# Side-chain chemistry at the interface of a minibinder and a mycobacterial protein

A surface that mixes nonpolar side chains, exposed backbone and charges of both signs poses a chemical problem: a binder must cover it while compensating for the water that polar groups lose. The target here, a conserved protein from Mycobacterium, presents such a site to a helical minibinder of 93 residues. All structures and effects on binding described below are computed predictions, not laboratory measurements.

Target sequence: MPVVVVATLTAKPESVDTVRDILTRAVDDVHREPGCQLYALHETGETFIFVEQWADAEALKAHSGAPAVATMFTAAGEHLVGAPDIKLLQPVPAGDPSKGQLRR

Starting binder: SLEEEFEEKKDFLVKVLMENPEDDELIDEAAGQFISISRKLVKRGRSFQHLVYRFLVEFQEALSEDPGNAAAKLRALKRVARHLNKEERRLRQ

Backbone model:
């Protein structure tokens, strides 16, 4: 059963460009992780949001301890404000499949 | 090892939130234990935000599998979050 994640990180105002670079560098490695179906970085102001889809809960759990995310947090840590926020979601497919869910 | 102790304290904190979400004293104690082991790992170069992230993923997966009493469980999570944010601010010194 696929799972969707919305993860929010906040950068210090002076560190926005640095955090963008660090988070961007993680993306290729995360795309190669087993079960990654979507890992897409977004930003507004000092806020960075990953919208993610994983094949199942086991794939997400493995990702949470994997080298790419560990390296990302080690590099970004002093540039962030507060703890990360995580929302775990189940898809509720509706309407046109190409519009009513993130990935099939 | 410190990693094994971290896993134990992380699992215990999630268990407390899921099984005793209205027991504020137990929640505060479990949060304190999680923070205590996390400090040791931070001294060894680990990111506090990463350790919190791992806890949040496990909690959200547990809640997804056992969604009953979600309001109390989420209220308990907010109580833990106050402890975690206080620790994050302390570490930024």
């Amino acid at each position: 059963m696929p799972v969707v994640v919305v993860a929010t990180l906040t950068a210090k105002p002076e560190s926005v460009d640095t955090v963008r670079d660090i988070l961007t560098r993680a993306v290729d490695d995360v795309h190669r992780e087993p079960g990654c179906q979507l890992y897409a970085l977004h930003e507004t102001g000092e806020t960075f949001i990953f919208v993610e889809q994983w094949a199942d809960a086991e794939a997400l759990k493995a990702h949470s301890g994997a080298p790419a995310v560990a390296t990302m947090f080690t590099a970004a840590g002093e540039h962030l404000v507060g703890a990360p926020d995580i929302k775990l979601l189940q898809p509720v497919p509706a309407g046109d499949p190409s519009k009513g869910q993130l990935r099939r | 090892s410190l990693e094994e102790e971290f896993e134990e304290k992380k699992d215990f904190l999630v268990k407390v939130l899921m099984e005793n979400p209205e027991d504020d004293e137990l929640i505060d104690e479990a949060a304190g234990q999680f923070i205590s082991i996390s400090r040791k790992l931070v001294k060894r170069g680990r990111s506090f935000q990463h350790l919190v992230y791992r806890f949040l993923v496990e909690f959200q997966e547990a809640l997804s599998e056992d969604p009953g009493n979600a309001a109390a469980k989420l209220r308990a999570l907010k109580r833990v979050a106050r402890h975690l944010n206080k620790e994050e601010r302390r570490l930024r010194q």

Each mutant is made from and compared with the reference, the best design so far, which is initially the starting binder. Mutations are always in the binder, and target residues are identified as such.

## Helix 3 and the surface around target F73

H50I with R54L sharply decreases predicted affinity. In the reference, H50 hydrogen-bonds to the backbone of target S64 and lies against target A70 and F73, while R54 rests on target S64. The mutant cannot be placed reliably on the target. Isoleucine's inability to form the hydrogen bond may matter, but the two mutations are not separated.

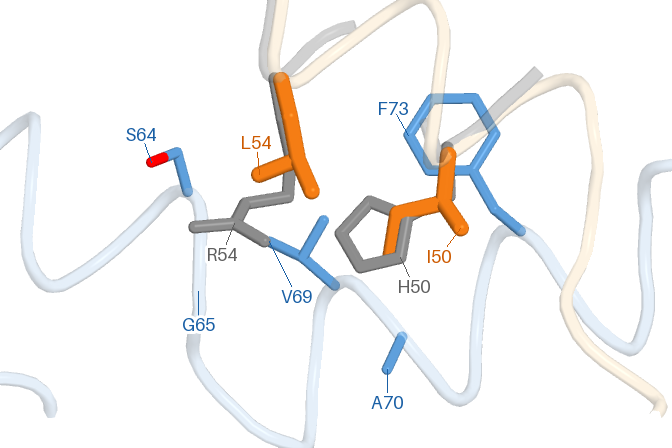
H50I and R54L near target S64, A70 and F73, with old side chains in gray, new ones in orange and target residues in blue. Throughout, dashed lines are the polar contacts of just the one model drawn; the text goes by what most predictions agree on, which may be fewer bonds.

Combining S47V and Q49W leaves predicted affinity about the same. V47, in a loop, adds contact with target T74. W49, on helix 3, spreads onto target L80, G82 and A83 but gives up glutamine's hydrogen bond to the backbone of target G77, and binder E88 loses contact with target G82. Gains and losses may cancel.

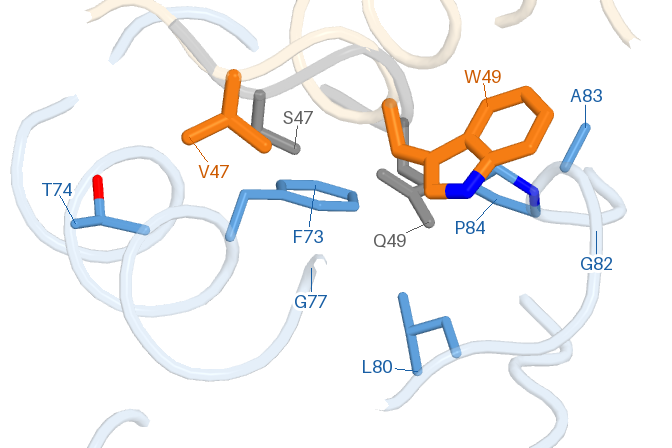
Q49W and S47V beside target F73, T74, L80 and P84.

Predicted affinity decreases greatly with S47L and Y53Q, and no dependable binding arrangement emerges. In the reference, S47 touches target F73, whereas Y53 hydrogen-bonds to target H63 and sits among target S64, V69, F73 and I86. Losing this well-surrounded ring is the likelier cause, although S47L may contribute.

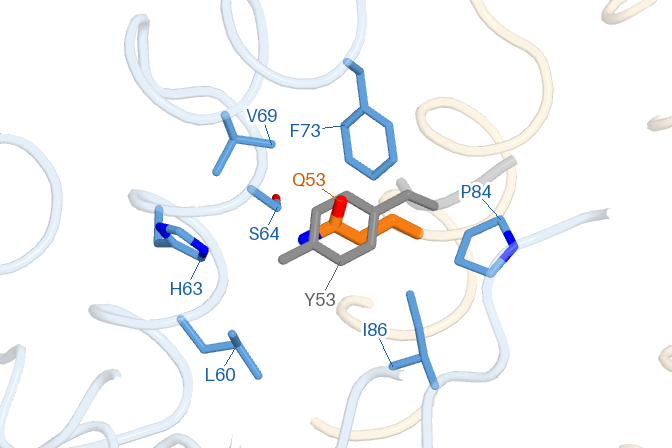
Y53Q among target H63, V69, F73 and I86.

R54A with N85D decreases predicted affinity. Alanine loses the contact with target S64, and D85 on helix 4 makes no lasting contact where asparagine grazes target G82 and A83. Binder K10 also approaches the like-charged target K61. Lost packing and repulsion could both contribute, and the starting binder remains the reference.

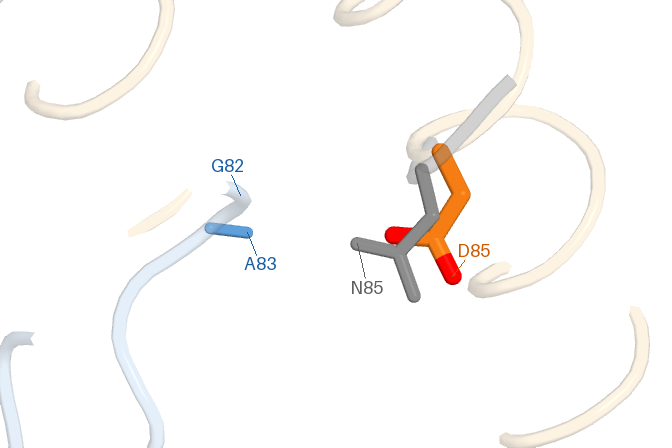
N85D beside target G82 and A83.

## Helix 3 from target L80 to target K61

With Q49L and E61R, predicted affinity increases, and this mutant becomes the reference. L49 trades the hydrogen bond to target G77 for packing against target F73, G77, L80, G82 and A83, a largely nonpolar patch that should suit leucine. Where E61 hardly reaches the target, R61 meets target A57, K61 and L88 and forms a salt bridge with target E58, despite the nearby positive lysine.

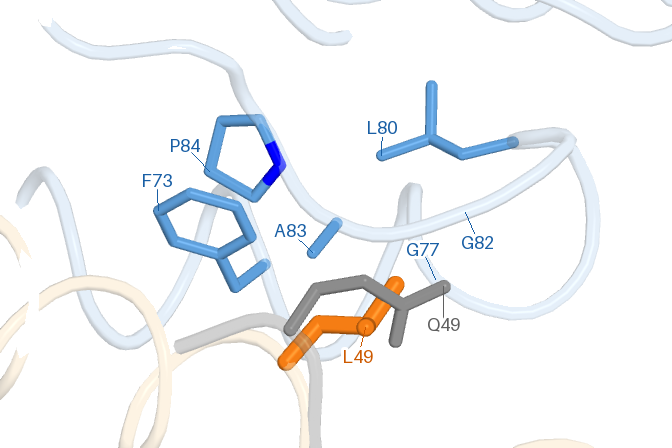
Q49L among target F73, G77, L80, G82 and A83.

E5K together with the reversion L49Q decreases predicted affinity. Glutamine recovers its hydrogen bond but leaves target L80, G82 and A83. Position 5, on helix 1, has no persistent target contact in either form, so the result suggests that leucine's packing is worth more than the bond.

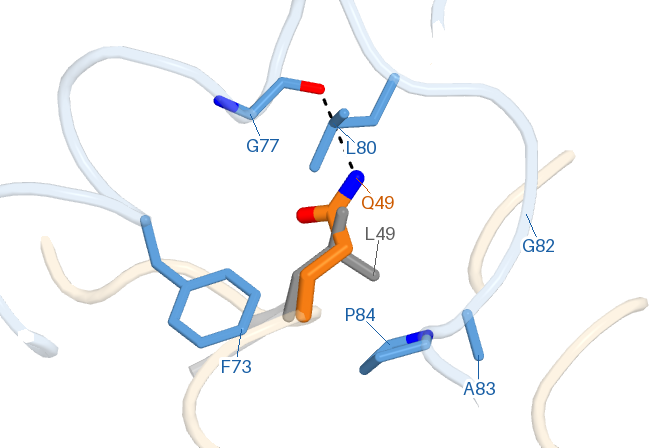
L49Q beside target F73, G77, L80 and P84.

L56D and E58D produce no clear change in predicted affinity. D56 still touches target I86, while D58 forms a salt bridge with target K61, which the longer glutamate only brushes. The bridge might offset the cost of placing a charge against isoleucine, or both effects might be small. The reference is unchanged.

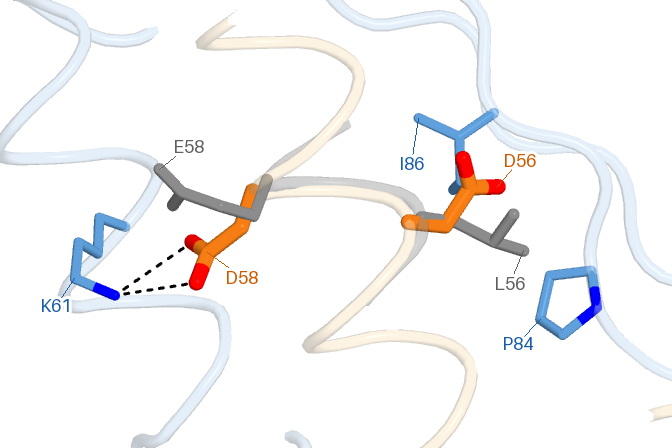
L56D and E58D with target K61, P84 and I86.

Pairing L49Q with Q60R decreases predicted affinity. Q49 again loses target L80, G82 and A83. R60 keeps the hydrogen bond to the backbone of target I86 but no longer lies against target L88. The outcome agrees with a preference for leucine over glutamine at 49, leaving arginine's share uncertain.

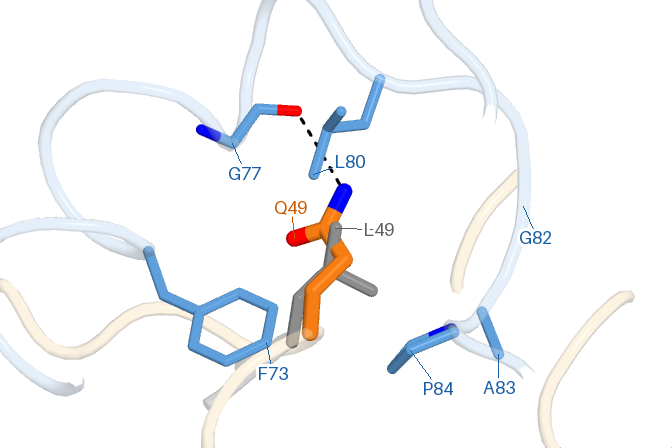
L49Q with target F73, G77, L80 and A83.

## Helix 4 and the target loop around G82

Predicted affinity increases with E58D, E88I and R92Q, and all three are carried forward. D58 bridges to target K61, and I88 settles against target G82 and A83, where glutamate has no stable contact. Q92 preserves the hydrogen bonds to the backbone of target G77 and L80 while removing a positive charge near target K12. Each is a plausible benefit, but none is isolated.

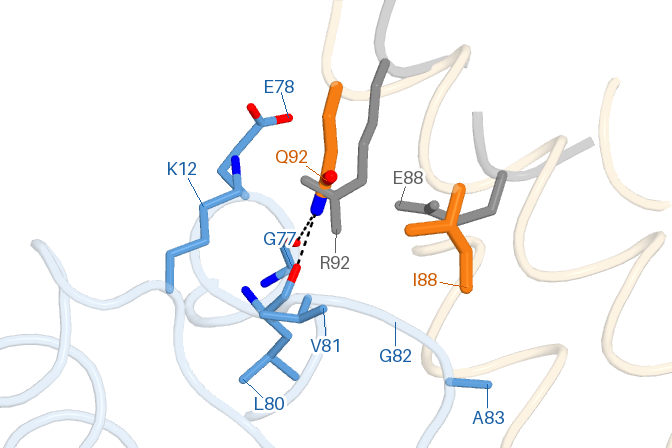
R92Q and E88I near target K12, G77, L80, G82 and A83.

The mutant carrying D58W and N85M shows decreased predicted affinity. W58 leans on target K61 without a salt bridge, and M85 touches target G82 but lacks the hydrogen bond that N85 now makes to the backbone of target A83. Nonpolar contact appears to be a poor substitute for at least one of these polar interactions.

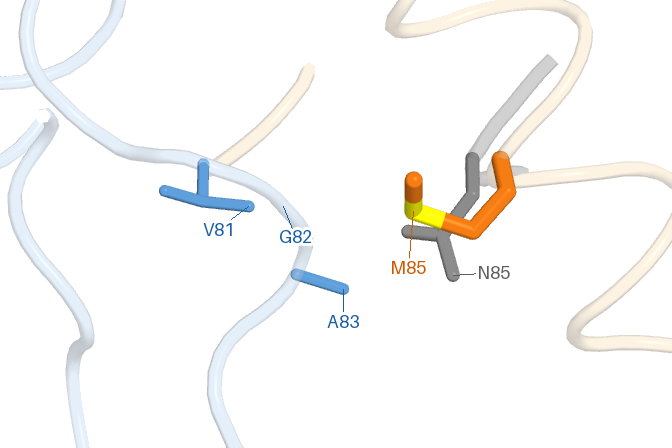
N85M beside target V81, G82 and A83.

## The target strand from I86 to L88

V57I with Q60E leaves predicted affinity essentially unchanged. I57 touches target L60 and S64 just as valine does, so the extra carbon reaches no new partner. E60 stays against target I86 and L88 but loses the backbone hydrogen bond, consistent with a carboxylate lacking glutamine's donor group.

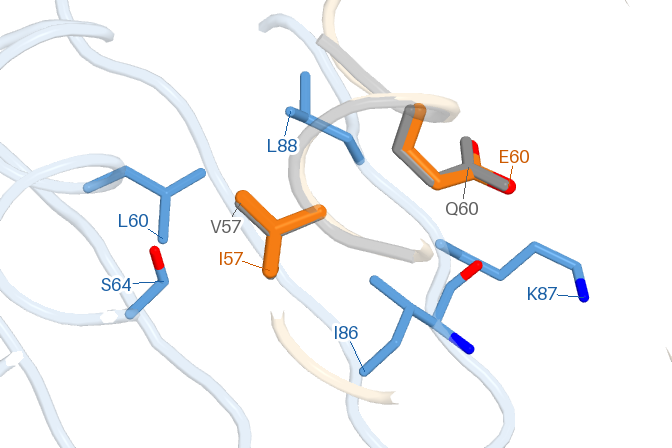
Q60E and V57I with target L60, S64, I86 and L88.

Predicted affinity also holds level with Q60M and N85H. Methionine retains the packing on target I86 and L88 without the hydrogen bond, again suggesting that this bond is dispensable. H85 keeps the bond to the backbone of target A83 and adds packing there and on target G82. Neither this mutant nor the previous one replaces the reference.

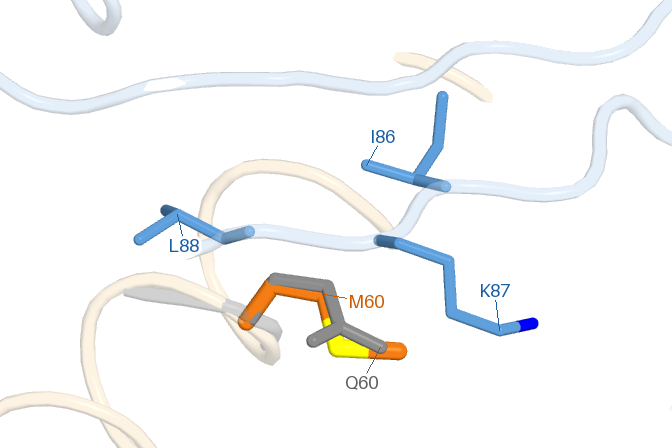
Q60M along target I86, K87 and L88.

## The binding face of helix 3

Together, Y53F, R61L and Q92R make little difference to predicted affinity and are not retained. F53 preserves the ring's packing without the hydrogen bond to target H63. L61 gives up both the salt bridge to target E58 and the repulsion from target K61, lying against target A57, L60 and L88. R92 returns a positive charge near target K12, which could mask a gain elsewhere.

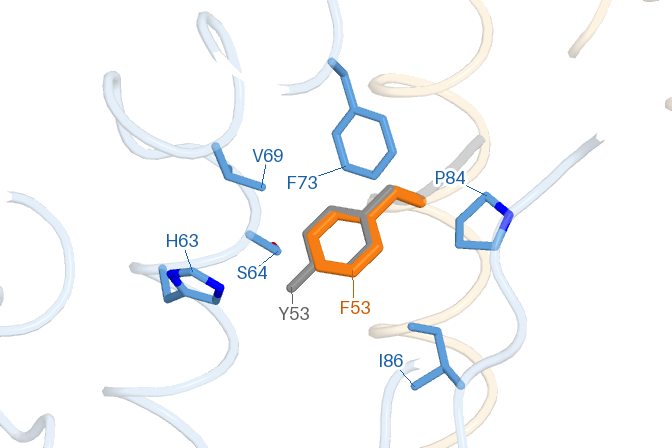
Y53F among target H63, V69, F73, P84 and I86.

L49M with R61I increases predicted affinity, giving a new reference. The longer, flexible methionine keeps target F73, G77 and L80 and also reaches target G82 and P84. I61 rests on target A57, L60 and K61, shedding arginine's salt bridge and backbone hydrogen bond along with its charge conflict. Better nonpolar fit at either position could explain the gain.

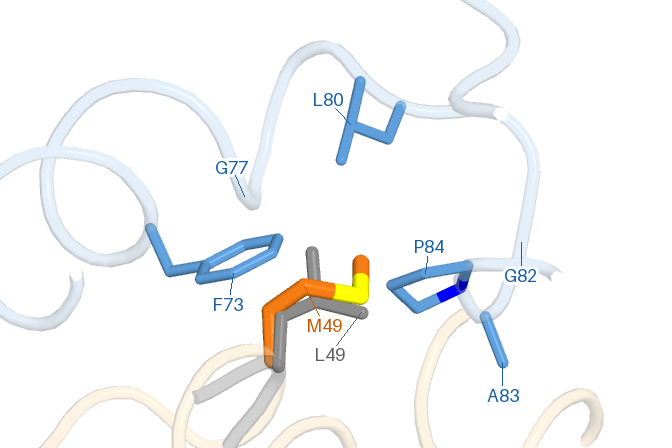
L49M among target F73, G77, L80, G82 and P84.

Predicted affinity is about the same with Y53F and N85Q, so the reference stands. Phenylalanine loses the bond to target H63 but keeps every packing partner of tyrosine, again implying that the hydroxyl adds little. Q85 moves its hydrogen bond from the backbone of target A83 to that of target V81.

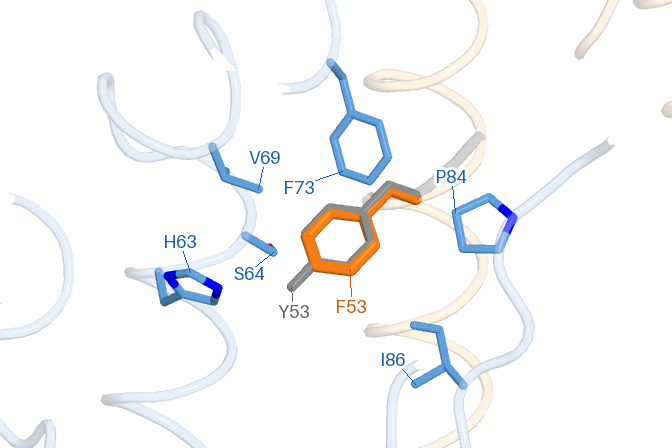
Y53F beside target H63, S64, V69 and F73.

Y53A, I61V and I88V together decrease predicted affinity. Of the ring's partners, A53 retains only target F73, while V61 loses target L60 and V88 loses target A83. All three side chains shrink, and although the missing ring removes the most contact, the cost cannot be assigned to it alone.

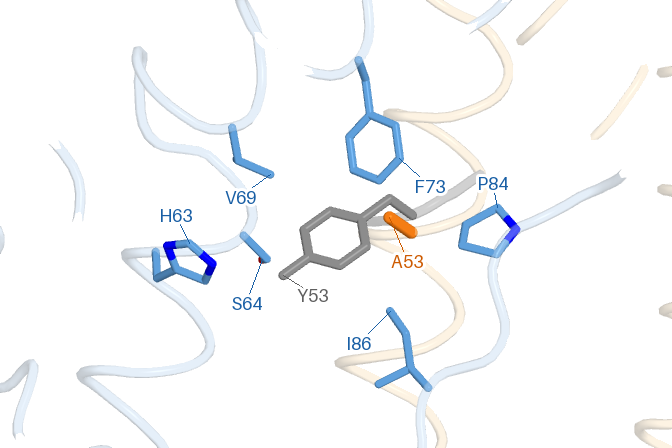
Y53A with target H63, V69, F73 and I86.

## The whole interface

The best design overall carries Q49M, E58D, E61I, E88I and R92Q, and its predicted affinity is far higher than that of the starting binder, with a confidently modelled interface.

Final binder: SLEEEFEEKKDFLVKVLMENPEDDELIDEAAGQFISISRKLVKRGRSFMHLVYRFLVDFQIALSEDPGNAAAKLRALKRVARHLNKEIRRLQQ

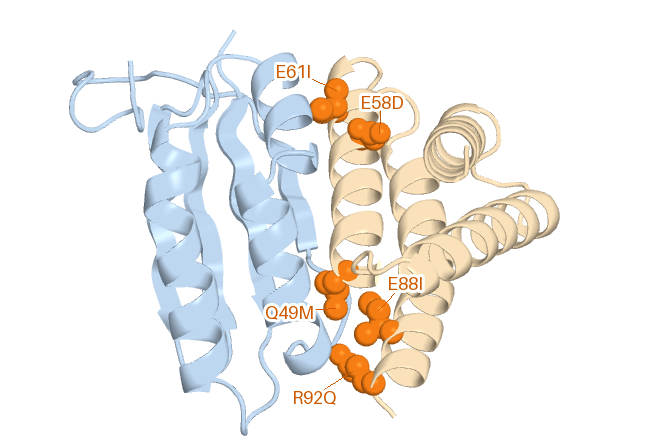
The final complex, with the target in pale blue, the binder in pale orange and side chains that differ from the start as orange spheres.

The predictions favor a binder whose helix 3 carries the interface, although each positional preference is inferred from combined mutations. Position 49 favors leucine or methionine against target F73 and L80, with no evident gain from tryptophan. Position 53 favors an aromatic ring, with or without the hydroxyl. Around them, the best design places H50 at the backbone of target S64, V57 and I61 against target L60, and D58 opposite target K61. Position 60 accepts glutamine, glutamate or methionine, all of which cover target I86 and L88.

On helix 4, the predictions favor a side chain at 85 that can hydrogen-bond to the target loop's backbone, a nonpolar one at 88 and a neutral hydrogen-bond donor at 92, near target K12. They argue against glutamine at 49, removing the ring at 53, and replacing the polar pairs at 50 and 54 or at 58 and 85 with nonpolar residues.